Student: The target is the lipopolysaccharide export system protein LptA: MTRFVRALIWGLFAIAFPSTGANAPSPSPLPINIQADSATVSETLGKSEYFGNVVISQGDLKITAEQVTLLSDKKSLTSITALGESGEPARFERSASSARPGIIAEAKTIEYQVPLETLMLLGDALLQQGEDRYQGSRLSYNLQQGLFKVENDGTSADRINLIINPKP

The starting minibinder is: DNDDDKPITMWLSDDGSKLFIELPDNQRMERDGNVYYIYNGDDLIMTGEKEPNQLIAKPVLFGIPMTITIRSPKAQQQ

Folding the sequences together gives this model.
């Protein structure tokens, strides 16, 4: 006795998806969380200001200041400007990862240019990258490339101080 | 230019019991309980949810998901 249960023969149309060579959509930008005592928001200018014990986070980035200004071009954030107060500077942090040391930056004013990933630290500037520490009246640092520039304004008696801990 | 660019301003009383919002003349607000909706014409541009000591505001048109928490000044000292 032969067992004939069923033979389903169907032609499968092999559908080649046209996804080869296509780029995946860009991921949505990481959300921005802001805490403040008060806020002013202008949709038409793409500008918002935050006052009083401001804390901003986005992914592994954190900014604290007395006052922060955000600028946007309707599609993306373009800059963040943070102002400290007397005795409590503006502060920028990026958490350490396996690929990069953490960054801590402080100044009277911090400007972060988002598309360029560039920090400008203005007034009593301090930048710490891992064990390395940089001070000056004005510092510029690129988060992607790790470049920095230490400047005096040419009229200040402030000294540029470098504290570099070379690896053993 | 300047009249069209007036911002929305938001803050809380010291104890967080009162919410203050200033709107430009070309914007309006609708309220449903503790939820606030701000419009420019027919376009929703911000939502807010009032809690006892904070406002959680979400602007719509900045191109990035944003959550803004406005706290009462006294709540931050704890």
């Amino acid at each position: 006795m032969t067992r004939f249960v069923r033979a389903l023969i169907w032609g499968l149309f092999a559908i080649a998806f046209p996804s080869t060579g296509a780029n995946a959509p860009s991921p949505s930008p990481l959300p921005i969380n802001i805490q403040a005592d008060s806020a002013t928001v202008s949709e038409t200018l793409g500008k918002s200001e935050y006052f009083g014990n401001v804390v901003i986070s986005q992914g592994d980035l954190k900014i604290t200041a007395e006052q922060v200004t955000l600028l946007s071009d309707k599609k993306s954030l373009t800059s963040i400007t943070a102002l400290g107060e007397s005795g409590e500077p503006a502060r920028f942090e990026r958490s350490a990862s396996s690929a990069r040391p953490g960054i801590i930056a402080e100044a009277k004013t911090i400007e972060y240019q988002v598309p360029l990933e560039t920090l400008m630290l203005l007034g009593d500037a301090l930048l710490q990258q891992g064990e390395d520490r940089y001070q000056g009246s004005r510092l510029s640092y690129n988060l992607q490339q790790g470049l920095f520039k230490v400047e005096n304004d040419g009229t200040s008696a402030d000294r540029i101080n470098l504290i570099i801990n070379p690896k053993p | 230019d300047n009249d069209d660019d007036k911002p929305i301003t938001m803050w809380l009383s010291d104890d967080g019991s009162k919410l203050f919002i200033e709107l430009p003349d070309n914007q309006r607000m609708e309220r449903d309980g503790n939820v606030y909706y701000i419009y420019n014409g027919d376009d929703l541009i911000m939502t807010g949810e009032k809690e006892p000591n904070q406002l959680i505001a979400k602007p719509v048109l900045f191109g990035i998901p944003m959550t803004i928490t406005i706290r009462s000044p006294k709540a931050q000292q704890q």

Tutor: Every structure and effect on binding here comes from computation, not experiment.

Student: What does the first trial, D4E+D5W+P7Y, do to the binder?

Tutor: It is expected to reduce affinity. Both loop aspartates hydrogen-bond to target T44, and neither replacement does. Y7 reaches target L45 and binder K6 gains a hydrogen bond to target S42, apparently without compensating. No single substitution can be blamed.

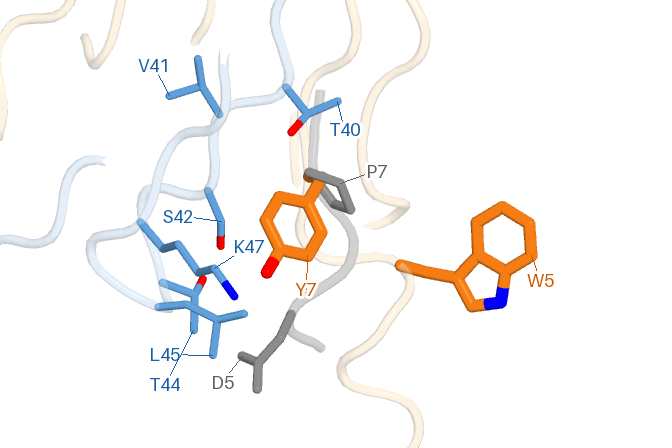
P7Y and D5W near target T40, V41, S42, T44 and L45, with old side chains gray, new ones orange and target residues blue. Throughout, dashed lines are the polar contacts of just the one model drawn; the text counts only contacts that most of the models share.

Student: What about I70F?

Tutor: Predicted binding is much weaker. Like isoleucine, phenylalanine rests against target S38 and A39, but neighboring binder R71 loses its backbone hydrogen bond with target A36. The larger ring probably disturbs the pairing of the two strands.

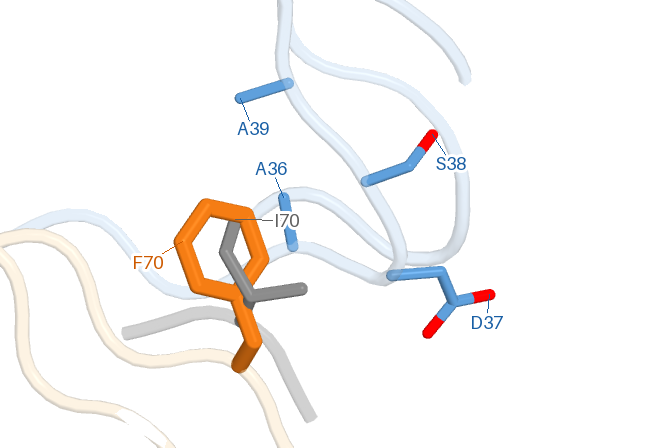
I70F beside target A36, D37, S38 and A39.

Student: And R71Q, next door?

Tutor: That is inferior by the score. Glutamine keeps the backbone bond with target A36 and adds a hydrogen bond to Q35, but loses arginine's bond to the target N53 backbone. Arginine's longer reach may matter here.

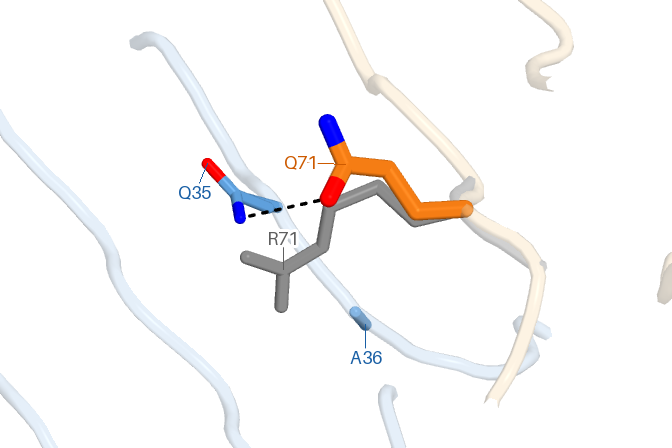
R71Q by target Q35 and A36, with the old binder laid onto the new pose.

Student: How does F62D+I64V+R71W fare?

Tutor: It is predicted to be very harmful. Binder F62 lies against target V41, G46, K47 and S72, whereas aspartate only grazes K75. The shorter V64 gives up target S76 and L77, and W71 loses the bond to target N53. Any of these losses could contribute.

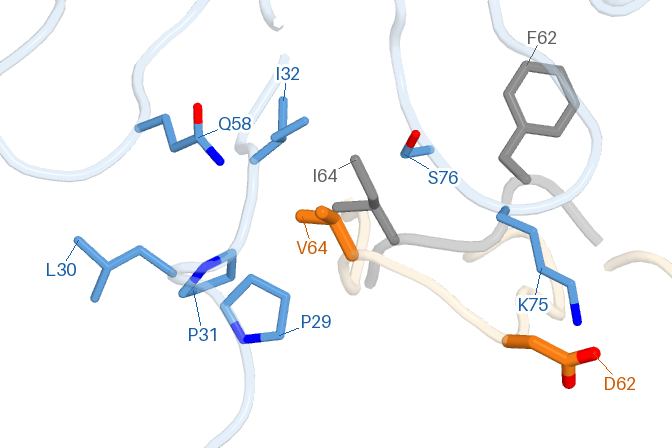
I64V and F62D near target P29, P31, I32, K75 and S76.

Student: What happens with L61I+F62N+T67Y?

Tutor: The combination is predicted to be harmless, and the starting design remains the template. Binder positions 61 and 62 lose steady contact with the target, while Y67 keeps its backbone bonds to target I32 and I34 and adds contact with P31. That gain might offset the losses, but nothing isolates it.

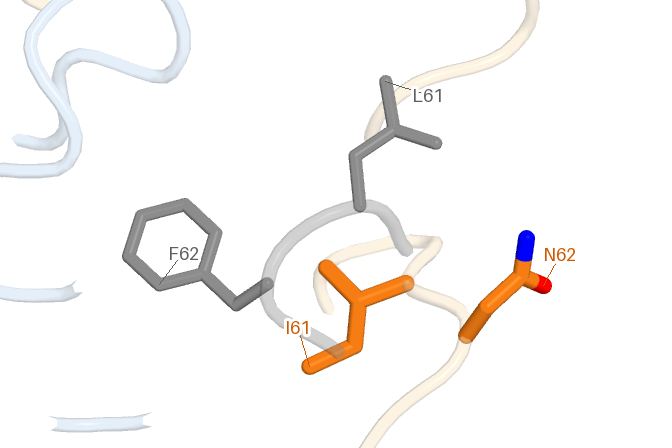
F62N and L61I, with the old binder laid onto the new pose and no target residue close enough to draw.

Student: What does M10Y do?

Tutor: Predicted binding is weaker. Tyrosine preserves the backbone bond with target A39 and adds contact there, but binder T9 and T69 lose touch with target T40 and Q35, respectively. The bulky ring may shift the surrounding strands.

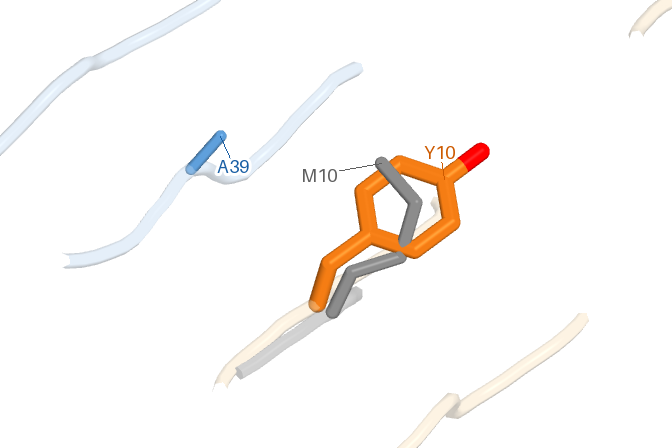
M10Y at target A39, with the old binder laid onto the new pose.

Student: And I8Y+M66S+I68G?

Tutor: This is expected to reduce affinity sharply, and the complex cannot be modelled reliably. In the template, I8 pairs with the backbone of target V41, M66 touches target I32, and I68 meets target I34 and Y50. Serine and glycine remove hydrophobic surface, and glycine favors strands poorly. Both are plausible causes, though Y8 may contribute too.

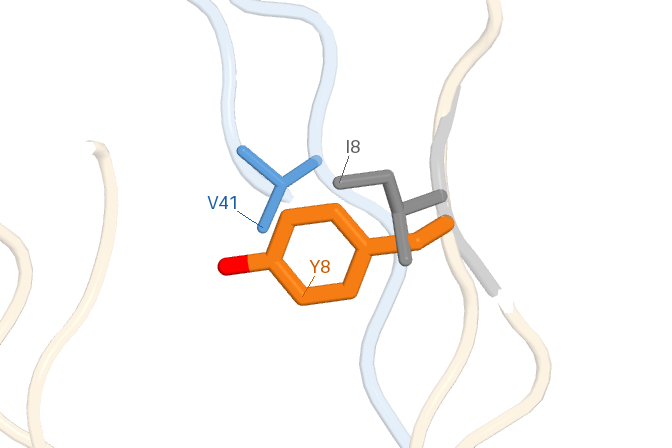
I8Y beside target V41.

Student: What about I70N?

Tutor: It is far inferior by the score, again without a trustworthy binding arrangement. A polar amide replaces the hydrocarbon lying against target S38 and A39. Together with I70F, this suggests the position needs both hydrophobicity and a shape like isoleucine's.

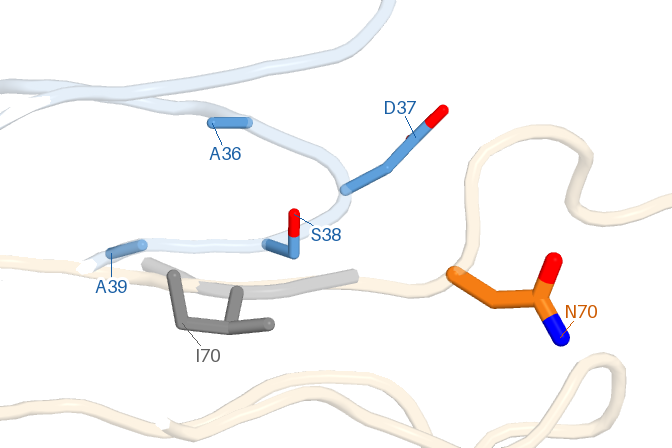
I70N near target A36, D37, S38 and A39, with the variant laid onto the earlier design's pose.

Student: How does P7K compare?

Tutor: Predicted binding is about the same. Proline touches target T40, V41 and S42; lysine keeps only T40, to which binder T9 now hydrogen-bonds. Proline's extra contacts seem dispensable, and the template stays.

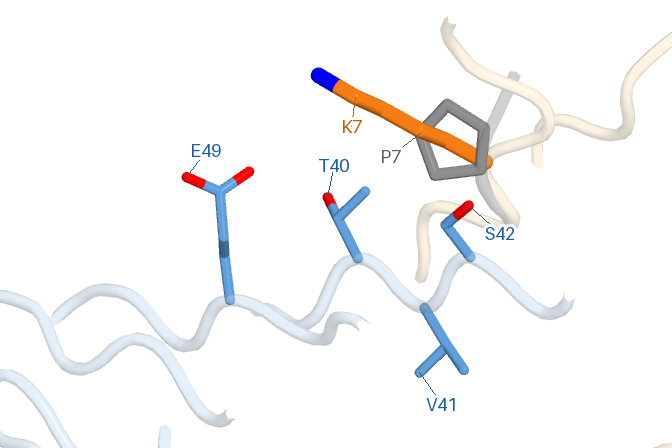
P7K near target T40, V41, S42 and E49.

Student: And I45N?

Tutor: It is predicted to be harmless. Either side chain only brushes target E43, so polarity here probably has little bearing on the interface.

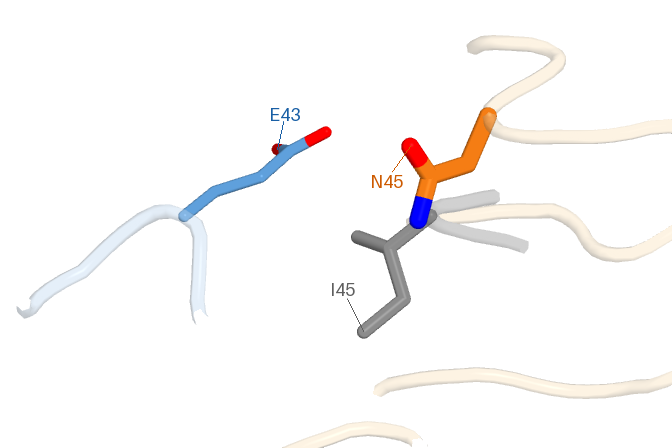
I45N beside target E43.

Student: What about I45M?

Tutor: No real change in affinity is expected. Flexible methionine makes fuller contact with target E43, but an added contact need not bring a benefit. The template keeps I45.

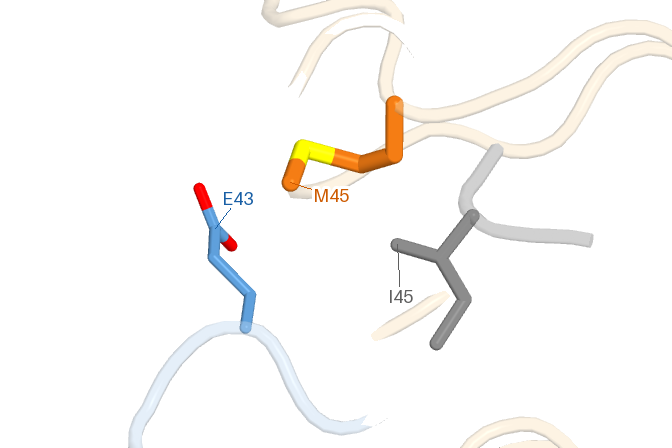
I45M beside target E43.

Student: What does R31Q do?

Tutor: It is expected to enhance affinity, and this design becomes the template. Neither arginine nor glutamine steadily touches the target from this binder strand. The substitution removes a positive charge, but the contacts do not explain the gain.

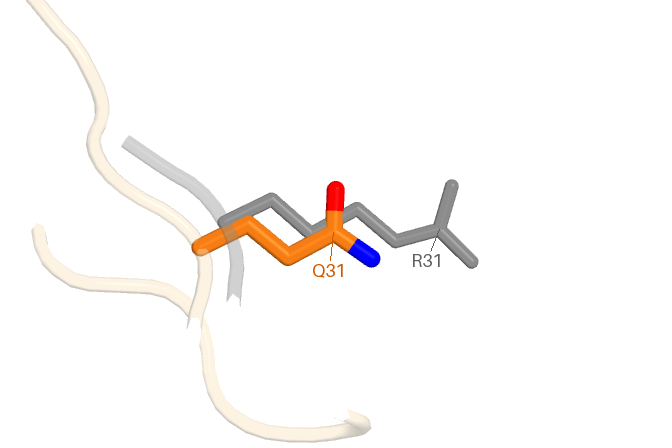
R31Q, with no target residue close enough to draw.

Student: How about W11R+N34D+E51K?

Tutor: Predicted binding is stronger, so all three join Q31 in the template. R11 lies against target S38 as tryptophan does, while binder positions 34 and 51 have no steady target contact before or after. Arginine might complement the nearby acidic target D37, but no salt bridge between them appears, and the credit cannot be divided.

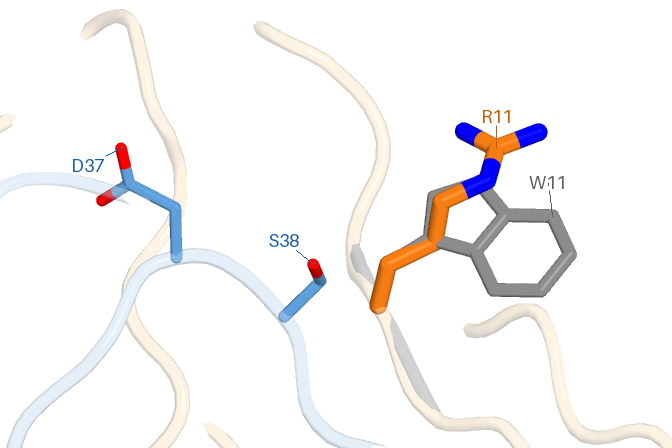
W11R near target D37 and S38.

Student: And P59L?

Tutor: It is superior by the score and is carried forward. Proline has no steady target contact, and leucine just skims target V41. Binder F62, however, gains target K47, L70 and L77, although binder P7, N40 and M46 lose contacts. Replacing a strand proline may let the following loop seat F62 better.

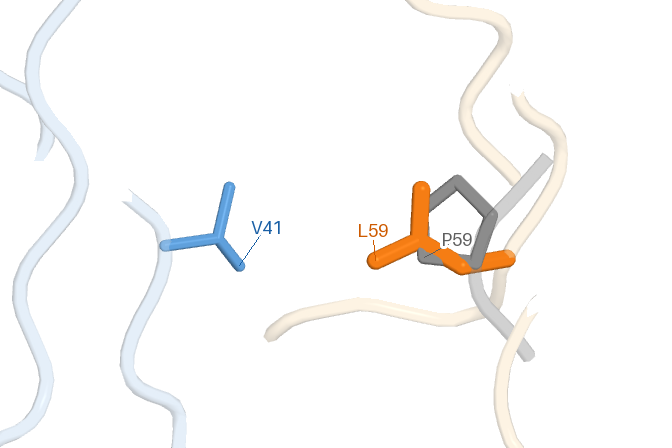
P59L near target V41, with the old binder laid onto the new pose.

Student: What happens with L61V?

Tutor: It is predicted to be harmful. In this template, L61 touches target V41 and E43, while the shorter valine holds neither. Binder F62 also trades target G46, K47 and L70 for K74 and K75, suggesting that leucine helps position the ring.

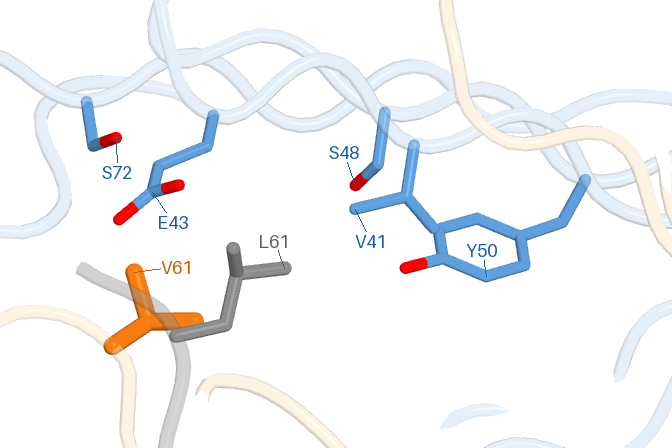
L61V near target V41, E43, S48, Y50 and S72.

Student: And L59F?

Tutor: That is inferior by the score. Phenylalanine contacts target V41 more fully than leucine does, but binder L61 loses target V41 and E43, and binder F62 loses target K47. The added bulk probably displaces these neighbors.

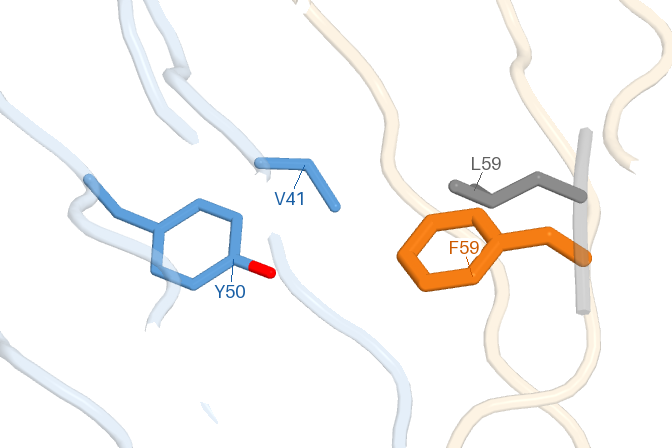
L59F near target V41 and Y50.

Student: What about L61N?

Tutor: Predicted binding is weaker. Asparagine touches target K75 instead of V41 and E43, and binder F62 again loses target G46, K47 and L70. Valine is shorter and asparagine polar, so leucine's reach and hydrophobicity may both count.

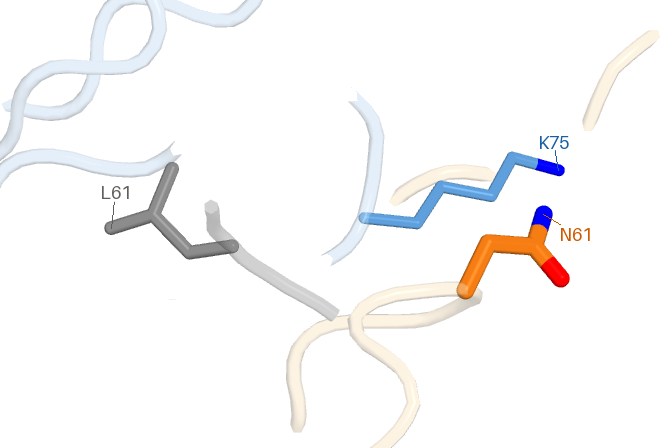
L61N beside target K75, with the old binder laid onto the new pose.

Student: Which design is best overall?

Tutor: The one carrying W11R+R31Q+N34D+E51K+P59L. Its predicted binding is much stronger than the starting design's, and its interface is modelled with confidence: DNDDDKPITMRLSDDGSKLFIELPDNQRMEQDGDVYYIYNGDDLIMTGEKKPNQLIAKLVLFGIPMTITIRSPKAQQQ

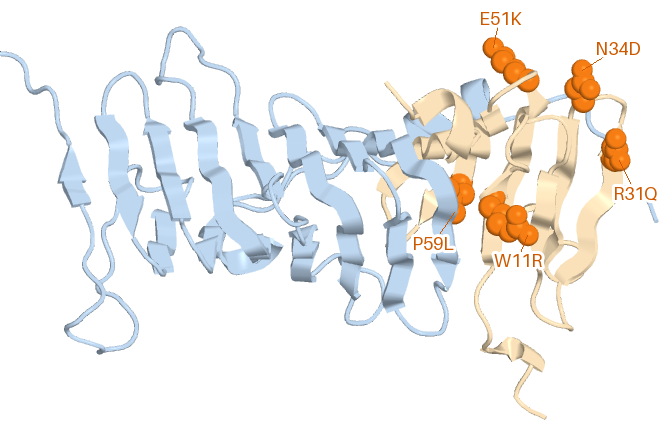
The final complex, target pale blue and binder pale orange, with side chains that differ from the start as orange spheres.

Student: What does this target want from a binder?

Tutor: The predictions favor backbone pairing along the target strand from I32 to V41. Binder I8 and M10 pair with target V41 and A39, while binder P65, T67, T69 and R71 pair with target I32, I34 and A36.

Around those bonds, they favor well-fitted hydrophobic side chains in the binder: isoleucine at 70, methionine over tyrosine at 10, and probably I64, M66 and I68, which change only in combinations. Arginine suits position 71, where it reaches the target G52 and N53 backbones and forms a final salt bridge with D37. Leucines at 59 and 61 appear to seat F62 against a target patch including K47, L70 and L77, although one earlier combination tolerates losing F62. Binder position 45 is permissive, and 7 accepts lysine.

The predictions argue against aromatic bulk at binder positions 10, 59 and 70, asparagine at 61 or 70, and shortening 61 or 71, especially when a new contact comes at the expense of the neighbors' fit.